# Substitutions in a Minibinder Against an Anti-Sigma Factor Antagonist

The target, an anti-sigma factor antagonist from Actinomycetota: MARQVQSQPGEHELRARSARRATHAGGGPLEEQREAAAGATSAADSTNCEINERWVDRNVVVSVAGVVDMLTAPQLEQAIRAGLAKEPAGLVVDFSAVEFLASAGMGILVAIHDELSSGVTFCVVAEGPATSRPLKLLGIADIIPLYASVDEALAALSA

The starting minibinder, 68 residues long: SREREEIIEFFKGDIEKTVSYLRREKLESEETYRKTFAELAASFRALGLSDEEIDYLRKYFLKVVSQQ

The site combined target loop residues, including Met70 and Phe100 to Ala102, with helical stretches around Ser103 to Gly107 and Arg133 to Leu138. The binder met this largely nonpolar surface with its first two helices. Every structure and binding outcome described here was predicted by computation, not measured.

Each mutant was compared with the parent sequence, meaning the best design up to that point. Substitutions always refer to the binder.

## Leu22→Thr, Leu27→Tyr and Thr32→Tyr

Binder Leu22 in helix 1, Leu27 in the following loop and Thr32 in helix 2 had no consistent contact with the target. Following their substitution, predicted affinity was maintained at about the starting level. The pose shifted, but none of the new side chains engaged the target steadily, which probably explains the tolerance. The starting design remained the parent sequence.

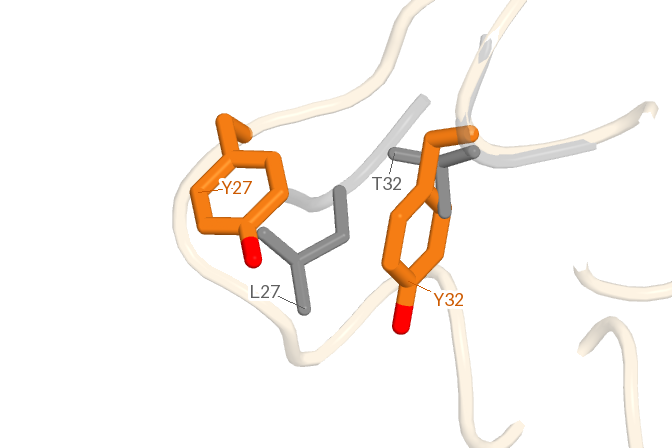
Leu27→Tyr and Thr32→Tyr, with old side chains gray and new ones orange; target residues, blue in other close-ups, are too distant to appear. The close-ups each come from a single predicted structure, whose polar contacts are dashed; the discussion ignores those that don't recur across predictions.

## Glu6→Ser, Ile7→Leu and Phe44→Arg

Binder Glu6 formed a salt bridge with target Arg133 and touched Leu137, while binder Ile7 lay against target Leu137 and Leu138. In helix 2, binder Phe44 rested on target Ser103.

This mutant's predicted binding fell far below that of the parent sequence. It could not be placed reliably on the target. Losing the salt bridge or putting a charge in place of a phenyl ring could each have been costly, but the effects were not separated.

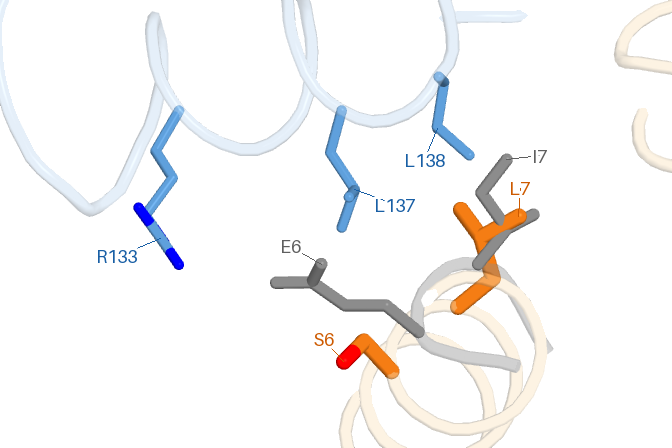
Glu6→Ser and Ile7→Leu beside target Arg133, Leu137 and Leu138.

## Glu3→Trp, Tyr21→Gln and Phe44→Leu

Binder Glu3 and Tyr21, at opposite ends of helix 1, grazed target Leu137 and Leu71 respectively, and binder Phe44 met target Ser103. Modelled target engagement was greatly reduced relative to the parent sequence. No dependable pose emerged, so there were no new contacts to show which substitution mattered.

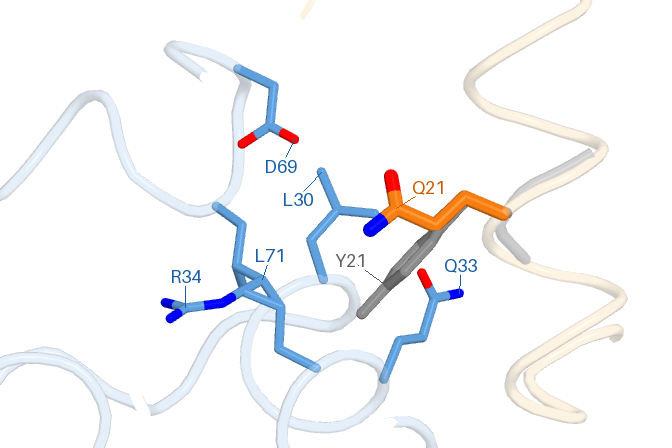
Tyr21→Gln with nearby target residues, including Asp69 and Leu71.

## Phe44→Asp

Here binder Phe44, the neighbour of target Ser103, was changed alone. Predicted affinity decreased sharply from that of the parent sequence, and the binding arrangement became uncertain. Aspartate is short, charged and unfavourable in mid-helix, so it plausibly failed to replace the ring's packing, whether against the target or within the binder.

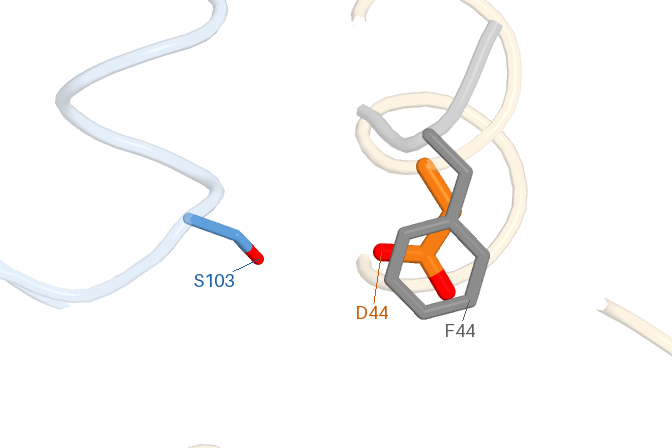
Phe44→Asp next to target Ser103.

## Glu3→Met, Lys17→Val and Tyr21→Gln

Binder Lys17 lay against target Phe100, while binder Glu3 and Tyr21 only brushed target Leu137 and Leu71. The mutant underperformed the parent sequence in computed binding.

In a shifted pose, binder Met3 and Val17 kept their predecessors' contacts, and Gln21 hydrogen-bonded to target Asp69 and settled against target Leu71. These contacts do not explain the decline, and they show that a design can gain a hydrogen bond yet fare worse.

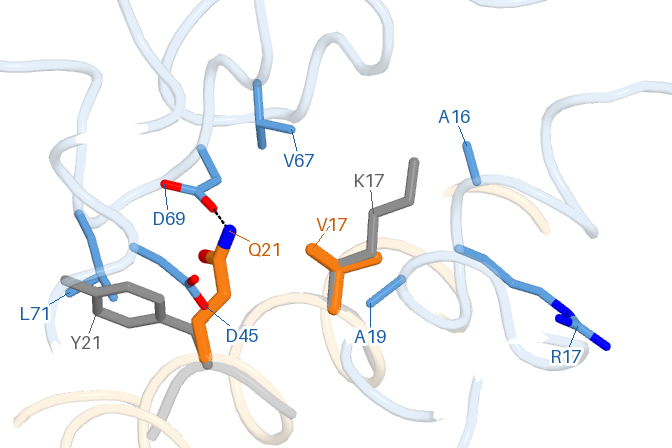
Tyr21→Gln and Lys17→Val near target residues including Val67, Asp69 and Leu71.

## Asp14→Phe, Tyr21→Leu and Lys35→Met

Binder Asp14 touched target Ala102 and hydrogen-bonded to both the backbone and side chain of target Ser103. Binder Tyr21 skimmed target Leu71, and binder Lys35 had no steady partner.

Together, the substitutions left predicted engagement far below that of the parent sequence, with no trustworthy pose. Phenylalanine cannot reproduce the carboxylate's hydrogen bonds, making it a likely, though unproven, cause.

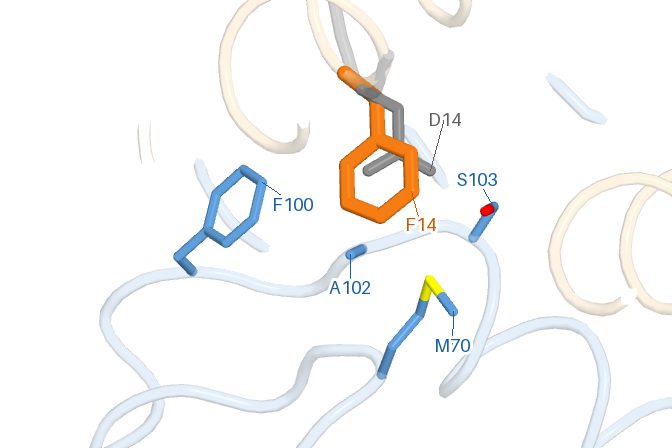
Asp14→Phe among target Met70, Phe100, Ala102 and Ser103.

## Tyr21→Asn, Glu39→Ile and Leu40→Val

Binder Glu39 and Leu40 in helix 2 both pressed against target Met70, and binder Tyr21 lightly touched target Leu71. With the parent sequence as reference, expected affinity decreased.

The pose shifted, leaving binder Asn21, Ile39 and Val40 only glancing contacts with target Asp69, Met70 and Ser103 respectively. The β-branched isoleucine and valine may have lacked the reach to enclose the methionine.

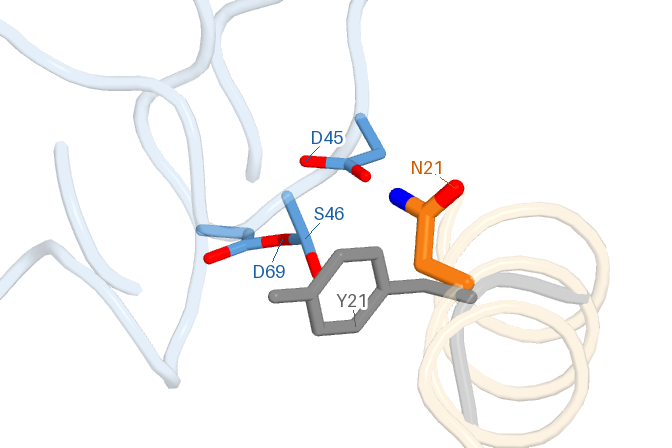
Tyr21→Asn near target Asp45, Ser46 and Asp69.

## Phe44→Trp

This substitution enlarged the binder's aromatic side chain beside target Ser103. The mutant was predicted to bind less well than the parent sequence. Binder Trp44 hydrogen-bonded to that serine in a shifted pose. The penalty was milder than with aspartate, suggesting that an aromatic ring suited the position but indole fitted less well than phenyl.

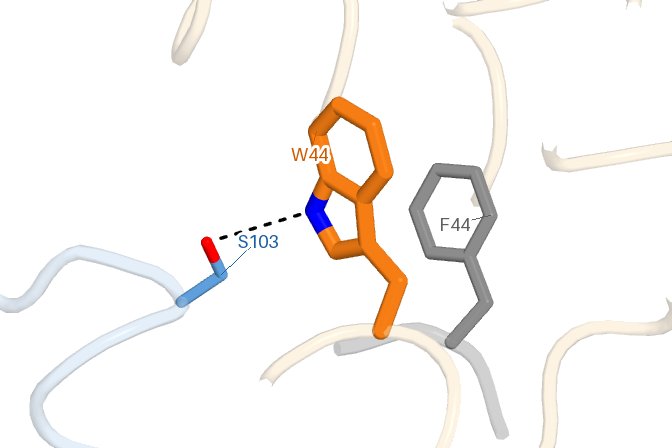
Phe44→Trp next to target Ser103.

## Ala46→Leu

Binder Ala46 in helix 2 just reached target Val110. With leucine there, modelled engagement improved relative to the parent sequence. The pose adjusted, and binder Leu46 lay against target Gly107. Glycine leaves an open patch on a helix, which the longer nonpolar side chain probably covered. This mutant became the parent sequence.

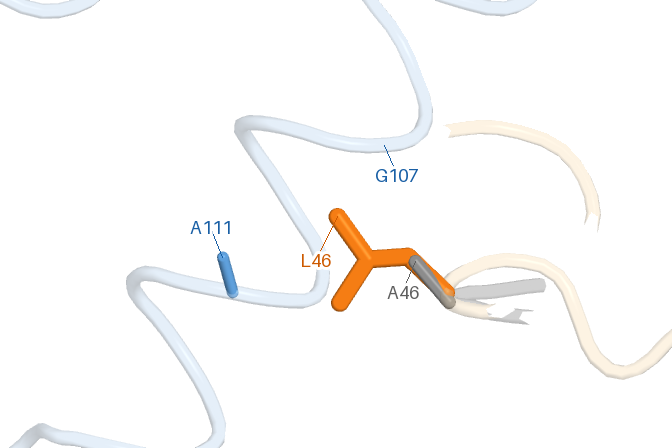
Ala46→Leu beside target Gly107 and Ala111.

## Phe10→Tyr, Asp14→Thr and Leu47→Ile

Binder Phe10 contacted target Met106 and Pro134, and binder Asp14 hydrogen-bonded to target Ser103. Binder Leu47 sat among target Ser103, Met106, Gly107 and Ile140. Following the three substitutions, predicted affinity dropped far below that of the new parent sequence.

In the shifted pose, binder Tyr10 added hydrogen bonds to the backbone of target Leu101 and Ala130. However, binder Thr14 touched target Phe100 and Ala102 without bonding to Ser103, and binder Ile47 traded target Gly107 and Ile140 for Leu138. The lost serine bonds and altered packing may have outweighed any gains.

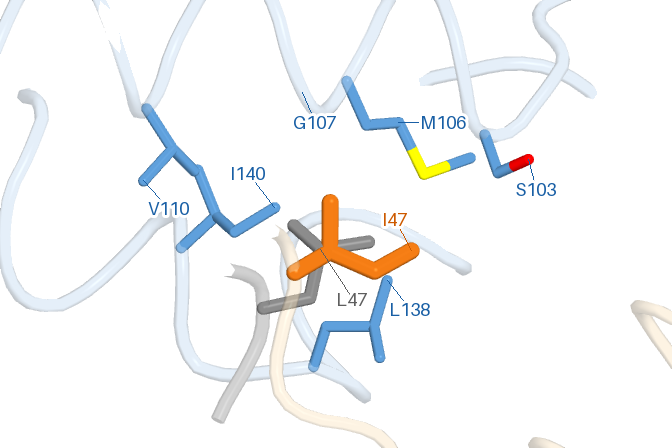
Leu47→Ile among target Ser103, Met106, Gly107, Val110, Leu138 and Ile140.

## Phe44→Ile

Binder Phe44, still against target Ser103, was exchanged for a branched aliphatic residue. The mutant greatly underperformed the parent sequence in predicted binding.

Binder Ile44 scarcely reached the serine, and as the pose moved, binder Ser43 lost target Ser103 and binder Leu46 lost target Gly107. Hydrophobicity alone was apparently insufficient: the ring's shape may have helped seat this stretch of helix 2.

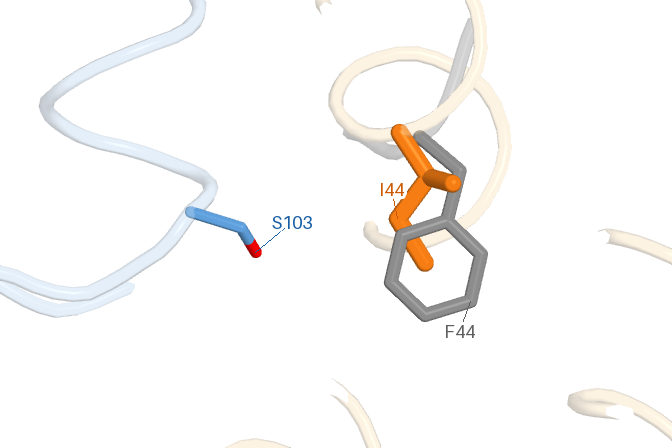
Phe44→Ile next to target Ser103.

## Lys35→Ala

Binder Lys35 in helix 2 made no lasting target contact. After its substitution, computed engagement was comparable to that of the parent sequence, which was retained. Alanine also found no steady partner, though a shift brought binder Asp14 against target Ala102. The lysine side chain seemed dispensable.

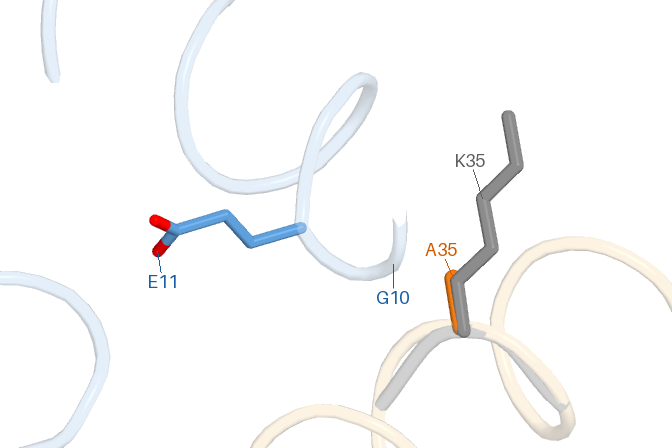
Lys35→Ala with target Gly10 and Glu11.

## Leu40→Pro

Binder Leu40 leaned on target Met70 from within helix 2. Expected affinity decreased steeply relative to the parent sequence, and no reliable complex was obtained. Proline lacks the backbone amide hydrogen needed for helical bonding, so it probably distorted the helix as well as removing the leucine's packing.

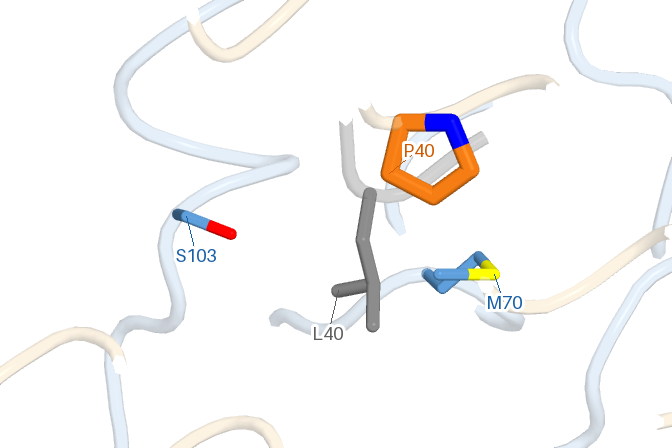
Leu40→Pro near target Met70 and Ser103.

## Lys17→Arg

Binder Lys17 in helix 1 rested against target Phe100, and this substitution kept its positive charge. The mutant outperformed the parent sequence in modelled binding.

Binder Arg17 met the same ring in a shifted pose. Its flat guanidinium group may suit an aromatic neighbour, but the unchanged contact offers no clear explanation. Arginine was carried forward alongside binder Leu46.

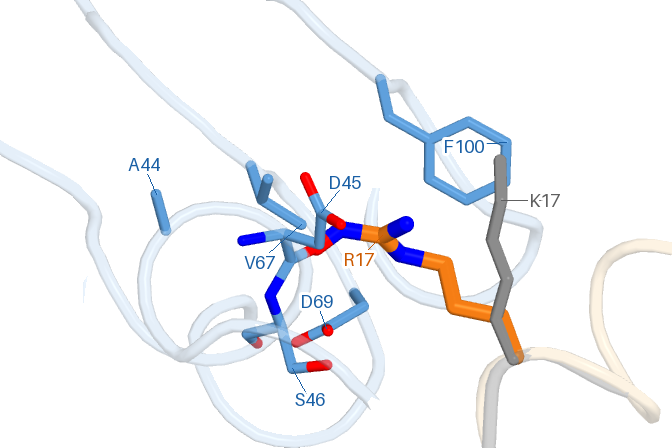
Lys17→Arg near target residues including Val67, Asp69 and Phe100.

## Phe10→Tyr, Asp14→Glu and Glu39→Asn

Binder Phe10 lay against target Met106 and Pro134, binder Asp14 touched target Ala102 and hydrogen-bonded to Ser103, and binder Glu39 met target Met70. Predicted engagement was greatly improved, and the mutant became the parent sequence.

The binder adopted a different pose. Its Tyr10 contacted target Phe100 and Pro134 and hydrogen-bonded to the backbone of target Leu101 and Ala130. Its Glu14 preserved the bonds to target Ser103 while lying along Phe100, Ala102 and the serine itself, and its Asn39 stayed on target Met70.

Tyrosine had made the same backbone bonds in the much poorer mutant containing Asp14→Thr. Its hydroxyl may therefore help only while the serine remains engaged, although no single substitution can be credited.

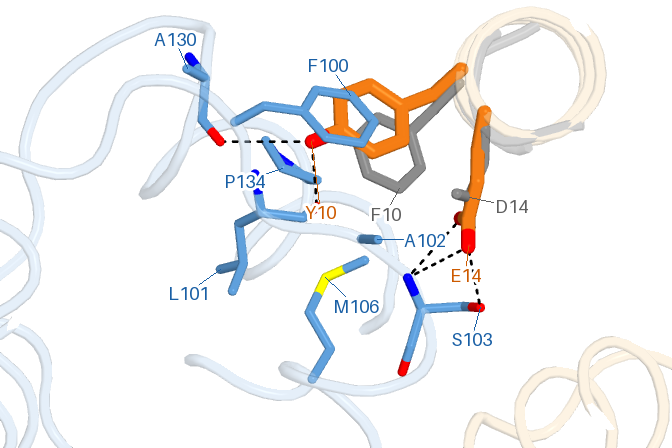
Phe10→Tyr and Asp14→Glu with target Phe100 to Ser103, Met106, Ala130 and Pro134.

## Arg17→Lys

Binder Arg17, lying on target Phe100, was returned to lysine. Predicted affinity was roughly maintained, and the parent sequence kept arginine. The pose shifted, but lysine contacted the same ring. Arginine's earlier advantage thus seemed to depend on the surrounding sequence or pose.

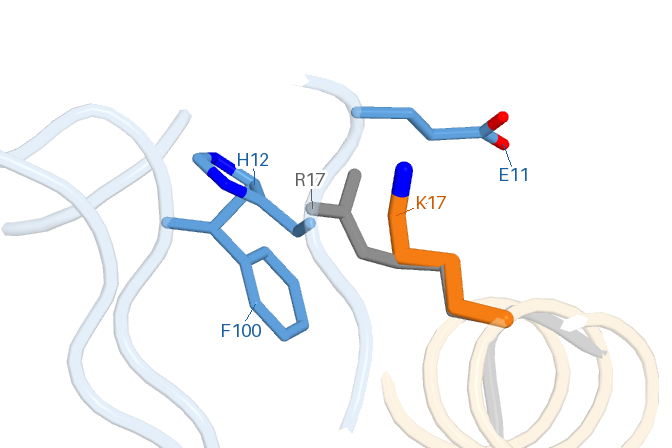
Arg17→Lys near target Glu11, His12 and Phe100.

## The final design and what the target wants

The best design carried Phe10→Tyr, Asp14→Glu, Lys17→Arg, Glu39→Asn and Ala46→Leu. It was predicted to bind far better than the starting design, with a confidently modelled interface.

Its sequence: SREREEIIEYFKGEIERTVSYLRREKLESEETYRKTFANLAASFRLLGLSDEEIDYLRKYFLKVVSQQ

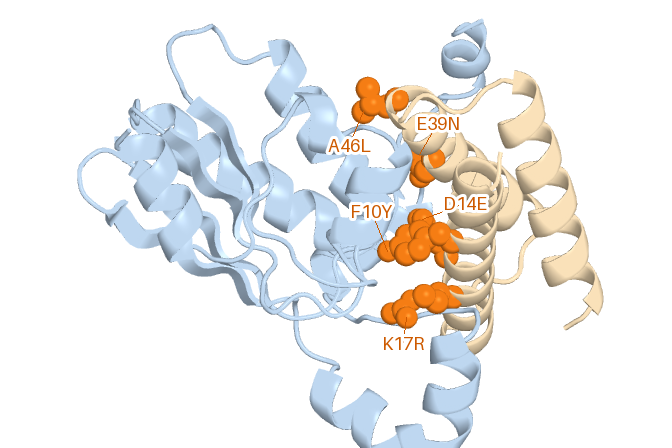
The final complex, with the target pale blue, the binder pale orange and side chains that differ from the start as orange spheres.

On binder helix 1, the predictions favored a carboxylate at position 14 to hydrogen-bond with target Ser103. The best combination had glutamate there and tyrosine at position 10, reaching the target backbone. In that setting, either arginine or lysine served at position 17 against target Phe100. Binder Ile7 and Phe11 covered nonpolar surface around target Leu138, and binder Glu6 paired with target Arg133, though none was tested alone.

On binder helix 2, the predictions favored phenylalanine at position 44 beside target Ser103 and leucine at position 46 over target Gly107 and Val110. The best design also kept binder Leu40 against target Met70 and binder Leu47 against target Met106 and its neighbours.

Binder positions 22, 27, 32 and 35 tolerated the substitutions tried. The predictions argued against replacing binder Phe44, placing proline within helix 2, or giving up the hydrogen bonds at position 14. Mutants that replaced binder Tyr21 or introduced β-branched residues at the interface also fared worse, though mostly in combinations that left the cause open.